Editing an antibody Fv against a fly Dscam1-like protein, one candidate at a time

The target is Down syndrome cell adhesion molecule-like protein 1 homolog from Schizophora, a group of flies; the chain used here may be one domain of it: MPRELRCKAKNKAASSEYSAALIVNVPPKITPFDFGDTPTNVEDSVSVMCLIANGDLPIDIEWFFNDYGISSYSGINVVKGGKRNSVLSIDSVQARHAGKYSCRAKNHAAAVNYTTELIVNGTPTS
The binder is an antibody Fv, a heavy chain (HC) paired with a light chain (LC), and it starts as: VH: EVQLVESGGSVVQPGRALRLSCAASGITVSSYDMYWVRQAPGKGLEWLGYILSQSGTTYYADSVKGRFTISRDNSKNTLYLQMNSLRIEDTAVYYCAKEGYYATSTPSPLDVWGQGTTVTVSS VL: QSVLTQPRSVSGSPGQSVTISCTGTSSYISSSSYFSWYQQHPGKAPKFMIYDDSKRASGVPDRFSGSKSGNTASLIISGLQAEDEADYYCSSWSSTLGLVFGGGTQLTVL

Residues are numbered sequentially along each chain. No experiment informs what follows: the structures and the effects on binding are all computational predictions, and whether any of these designs really binds is unknown.

The modelled site on the target mixes several kinds of surface. D60 and E62 are acidic, R104 and K106 are basic, and F64 and P58 offer nonpolar surface. H108 sits beside a small stretch of alanines, A109 to A111, with N113 beyond. In the starting design, HC E99 forms a salt bridge with R104 and K106, while HC D33 pairs with K106 but also lies near D60, a like charge. HC S53 and Q54 hydrogen-bond to D60. HC Y50, HC Y59 and LC W93 gather around H108. Each candidate below edits the best design so far, called the template.

The first candidate carries HC G100I, HC T104V and LC S95G. Its predicted affinity is lower, so the template stays. In the template, G100 makes no lasting contact, T104 only grazes R104 and N113, and S95 rests against A109. The model gives no reliable placement for the edited complex, so its contacts can't explain the drop. Glycine does remove the small side chain that met A109, but the three edits can't be separated.

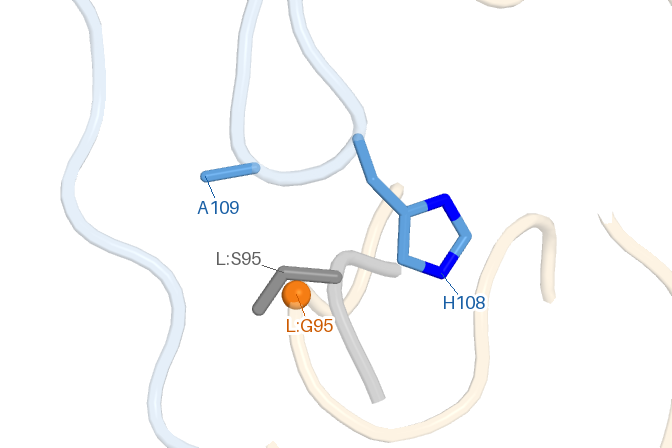
LC S95G beside target residues H108 and A109, with the old side chain in gray, the new one in orange and the target in blue. Dashes in these pictures mark polar contacts in a single prediction; the text counts only contacts that most of the models share.

Next come HC Y101K and HC A103T, both in CDR-H3. Predicted binding is stronger, and both edits enter the template. Y101 lay against E62 and F64; K101 stays on E62 and adds a salt bridge to it. T103 keeps A103's contact with F64, and its backbone now hydrogen-bonds to N113. A positive side chain facing an acid is a likely contributor, though the pair was only tested together.

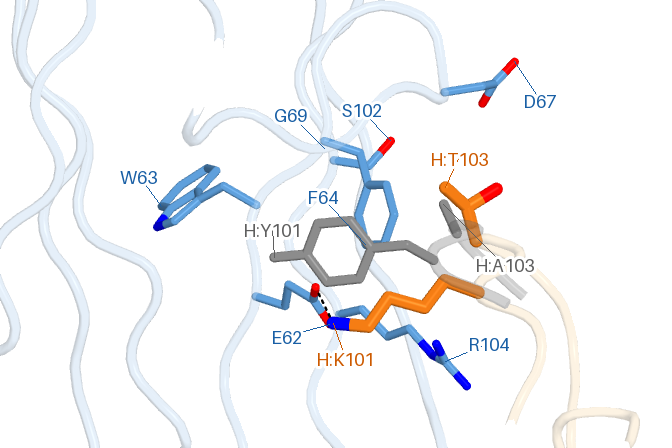
HC Y101K and A103T near target residues E62, F64, D67 and R104.

HC T103S trims one methyl group from the residue just introduced. By the score it is level with the template, which keeps T103. S103 still touches F64, keeps the backbone hydrogen bond to N113, and adds contact and a hydrogen bond with D67. LC W93 also gains a hydrogen bond to the backbone of A109. These extras bring no predicted gain, and the contacts don't say why.

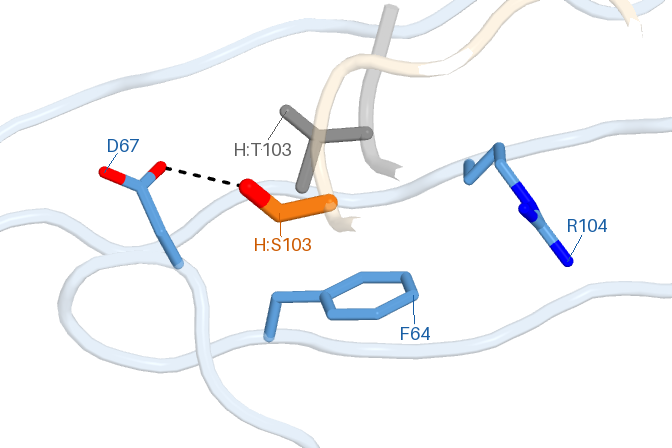
HC T103S near target residues F64, D67 and R104.

The next candidate pairs HC T57E, in CDR-H2, with HC S105R, in CDR-H3. It is inferior by the score and is dropped. E57 rests on P58 just as T57 did, while R105 finds no lasting partner where S105 had brushed R104 and A111. HC L52 and S55 pick up contacts with D60, but the prediction still falls. Perhaps the two new charges cost something because neither is matched by an opposite charge on the target.

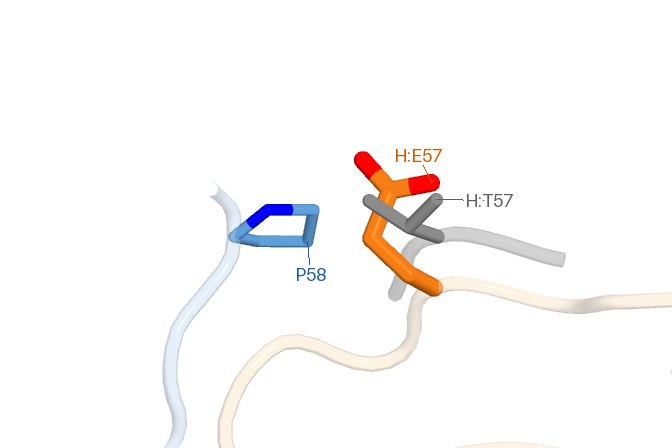
HC T57E against target residue P58.

HC Y59H and HC Y102A both shrink a tyrosine. Predicted affinity is far lower, and the template stands. Y59 had been packed against H108, and Y102 had touched R104 only lightly. The edited complex has no trustworthy pose, so its new contacts can't be read. Lost aromatic surface is a plausible cause, but the blame can't be divided between the two.

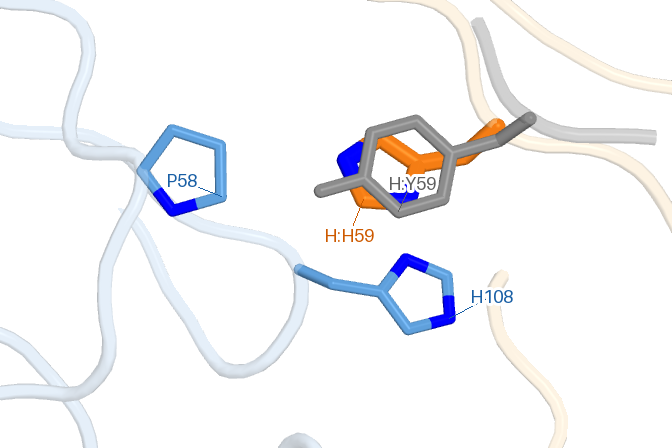
HC Y59H near target residues P58 and H108.

In CDR-H2, HC L52W is combined with HC Q54R. The result is about equal to the template, and neither edit is kept. L52 had little contact, whereas W52 spreads over P58, I59, D60, K106 and N107. Q54, however, had contacted D60 and hydrogen-bonded to it and to the backbone of I61, and R54 holds nothing steadily. HC S53 also loses a hydrogen bond to D60. Gains and losses may simply cancel.

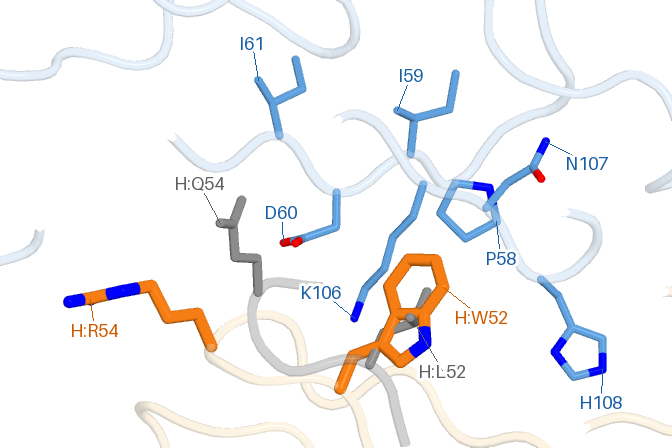
HC L52W and Q54R near target residues P58, I59, D60, I61, K106 and N107.

HC S53P and HC T104S follow. Predicted binding is weaker, and the template is unchanged. The binder settles in a shifted pose: P53 leaves D60 for E62 and F64, S104 has no lasting contact, and HC Y50 loses both its hydrogen bond and its packing on H108. HC D33 gains a salt bridge with R104, which doesn't make up the difference. Proline lacks serine's hydroxyl, which may help explain the lost hold on D60.

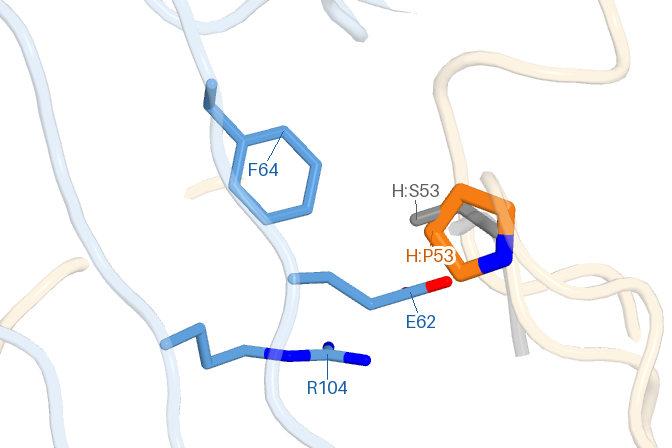
HC S53P near target residues E62, F64 and R104, with the old binder laid onto the new pose.

The next candidate combines HC S53R, HC T103K and LC G98R. It is far inferior by the score and is set aside. S53 had hydrogen-bonded to D60, and T103 had touched F64 and bonded through its backbone to N113; LC G98 had no steady contact. No dependable pose emerges. Three long, positively charged side chains replacing small residues may be hard to fit, but no single one can be singled out.

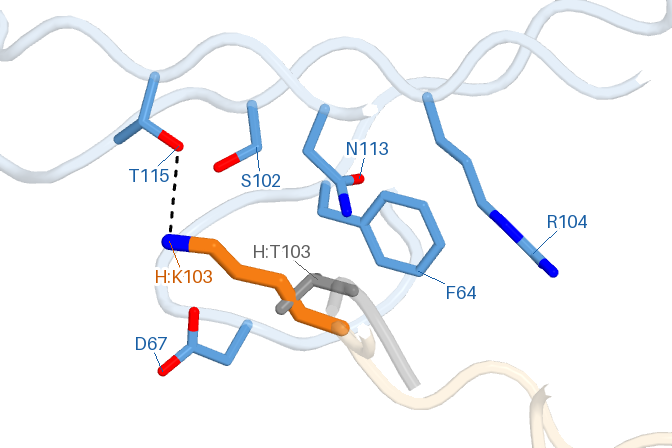
HC T103K near target residues F64, D67, R104 and N113.

HC S55P is a single edit in CDR-H2. Predicted affinity is lower, and S55 stays. P55 still meets P58, and HC L52 joins it there. What goes missing is nearby: the S53 side chain and the Q54 backbone each lose a hydrogen bond to D60. Proline is rigid, so it may disturb the neighboring loop more than its own contact.

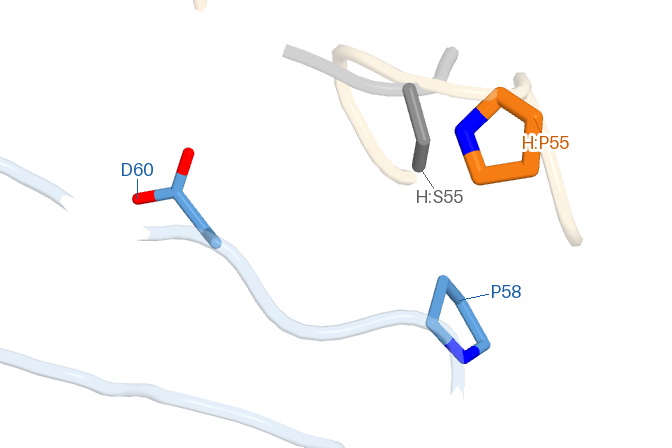
HC S55P near target residues P58 and D60.

HC L52W returns, this time with HC T106L and HC S108Y in CDR-H3. Predicted binding is stronger, and all three edits join the template. W52 again covers P58, I59, D60, K106 and N107. L106 gives up a hydrogen bond to the backbone of A111 but packs on the target's K106 and A110. Y108 keeps S108's hydrogen bond to R104 and adds contact with R104, K106 and A111. The S53 hydrogen bond to D60 and the salt bridge from E99 to K106 are lost. Broader contact probably outweighs those losses, with credit shared among the three.

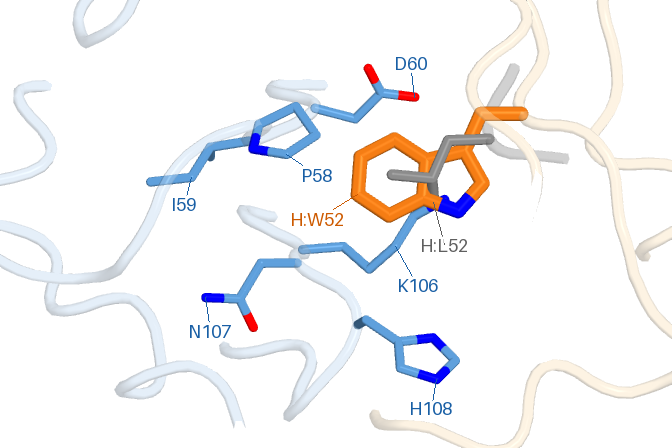
HC L52W near target residues P58, I59, D60, K106, N107 and H108.

HC Y108L tests the new tyrosine by itself. It is inferior by the score, so Y108 stays. L108 has only slight contact with R104 and K106, and the hydrogen bond to R104 is gone. Elsewhere, HC Y102 and T104 pick up new packing, without rescuing the prediction. Leucine has no polar group to offer R104, a likely part of the cost.

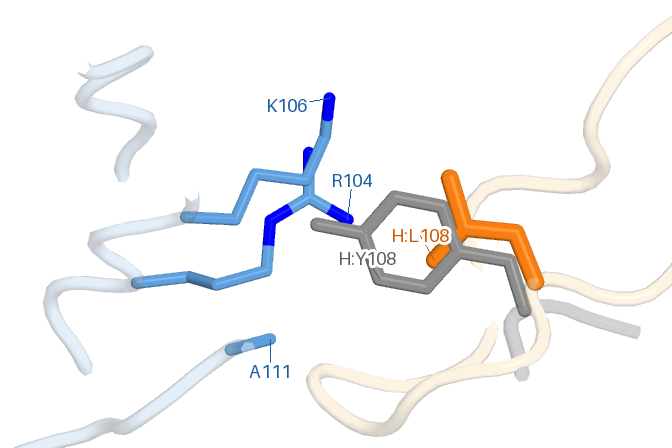
HC Y108L near target residues R104, K106 and A111.

HC Y108W keeps an aromatic ring at the same position. Predicted affinity is far lower, and Y108 is retained. W108 still packs on R104, K106 and A111, but the hydrogen bond to R104 disappears, as does one from the HC S105 side chain to the backbone of A111. Losing the bond to R104 fits both replacements, though the contacts don't clearly show why tryptophan fares worse than leucine.

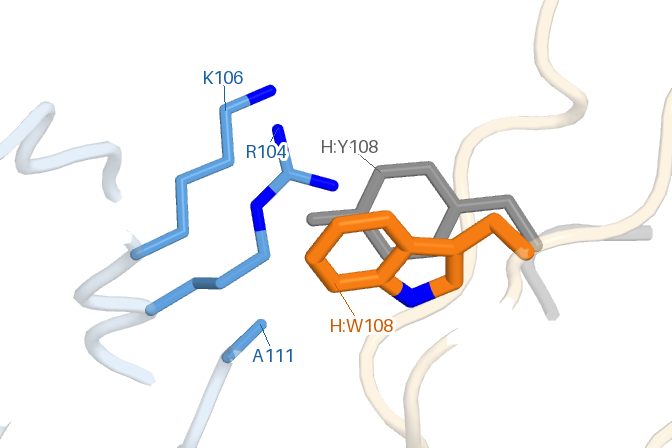
HC Y108W near target residues R104, K106 and A111.

HC Q54R is now tried alone, with W52 already in place. Predicted binding is stronger, and R54 enters the template. Q54 had no lasting contact in this version of the interface, while R54 forms salt bridges with D60 and E62. HC T57 loses its contact with P58, apparently a smaller matter. Opposite charges are the natural explanation.

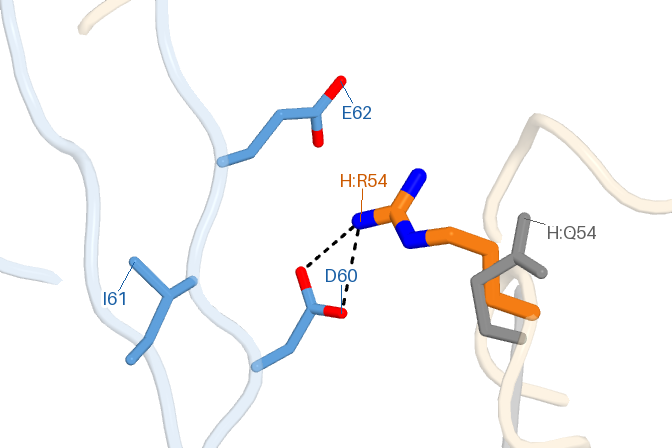
HC Q54R near target residues D60, I61 and E62.

HC T104I and LC G98R come next. The pair is far inferior by the score, and the template holds. T104 had made a backbone hydrogen bond to N113, and G98 had only brushed H108. The model can't place this complex reliably, so the contacts leave the cause open. Both edits add bulk, which may be part of the problem.

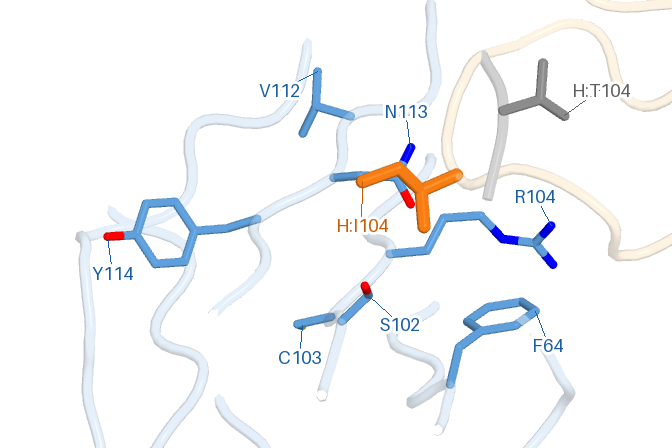
HC T104I near target residues F64, R104 and N113, with the variant laid onto the earlier design's pose.

HC Y50F, HC Y59K and LC G98R all change residues around H108. Predicted affinity is far lower, and none is adopted. Y50 had hydrogen-bonded to H108 and packed on it, with Y59 also packed there. The pose is again unreliable. Phenylalanine lacks tyrosine's hydroxyl and lysine lacks its ring, so weaker contact with H108 is a reasonable guess, not a demonstrated cause.

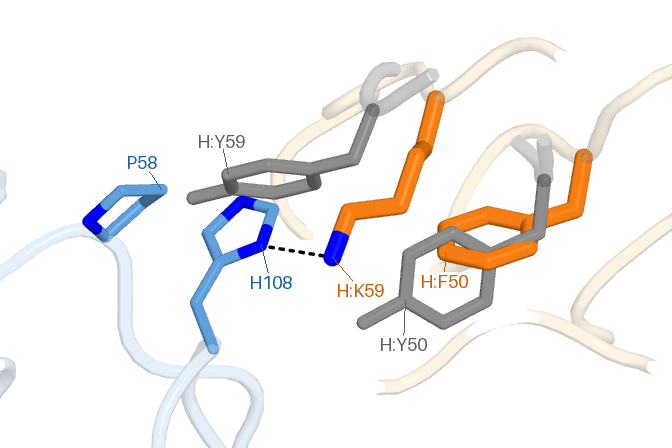
HC Y50F and Y59K near target residues P58 and H108.

The last candidate holds HC R54K, HC Y59F and HC S105N. Predicted binding is much weaker, and the template is kept. The pose shifts. K54 loses the salt bridges to D60 and E62, even though it keeps the positive charge. F59 still packs on H108, and N105 swaps a hydrogen bond to the A111 backbone for light contact with N113. The lost salt bridges probably matter, but the edits aren't separated.

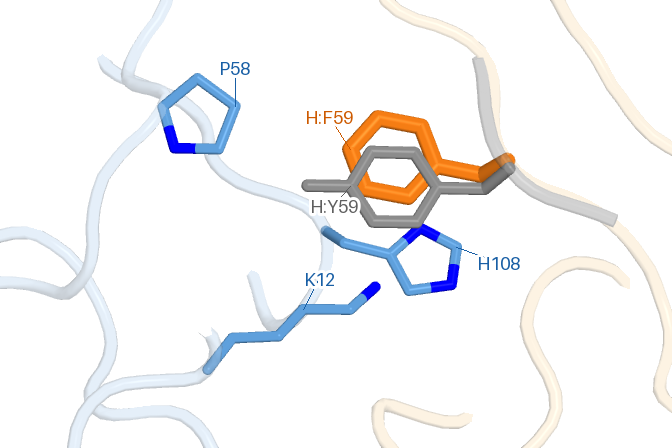
HC Y59F near target residues K12, P58 and H108.

The best design therefore carries six HC edits, L52W, Q54R, Y101K, A103T, T106L and S108Y, on an unchanged LC. Its predicted affinity is far higher than the starting design's, and its modelled interface is confident: VH: EVQLVESGGSVVQPGRALRLSCAASGITVSSYDMYWVRQAPGKGLEWLGYIWSRSGTTYYADSVKGRFTISRDNSKNTLYLQMNSLRIEDTAVYYCAKEGKYTTSLPYPLDVWGQGTTVTVSS VL: QSVLTQPRSVSGSPGQSVTISCTGTSSYISSSSYFSWYQQHPGKAPKFMIYDDSKRASGVPDRFSGSKSGNTASLIISGLQAEDEADYYCSSWSSTLGLVFGGGTQLTVL

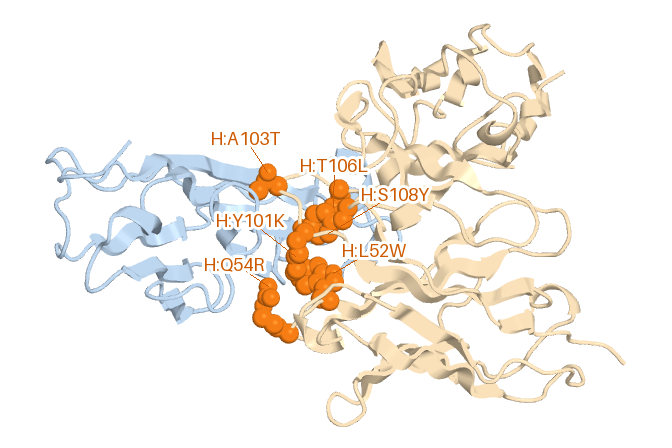
The whole final complex, with the target in pale blue, the binder in pale orange and the side chains that differ from the start as orange spheres.

For this target, the predictions favor matching charge with charge. Positive side chains at HC 54 and 101 suit the acidic D60 and E62, with arginine at 54 the better supported, since it gained alone once W52 was present. HC E99 and D33 answer the basic R104 and K106. HC 108 favors tyrosine, which combines packing with a hydrogen bond to R104; leucine and tryptophan each did worse alone. A broad aromatic at HC 52 and a nonpolar side chain at HC 106 look useful, though their gains came in company.

Around H108, the predictions favor keeping HC Y50, HC Y59 and LC W93; every candidate that changed either tyrosine fell far behind, always alongside other edits. At HC 103, a small side chain suits the space by F64, and threonine and serine score alike. Proline at HC 55 is best avoided, and proline or arginine at HC 53 looks unpromising. So does arginine at LC 98, with the caution that it was never tried alone.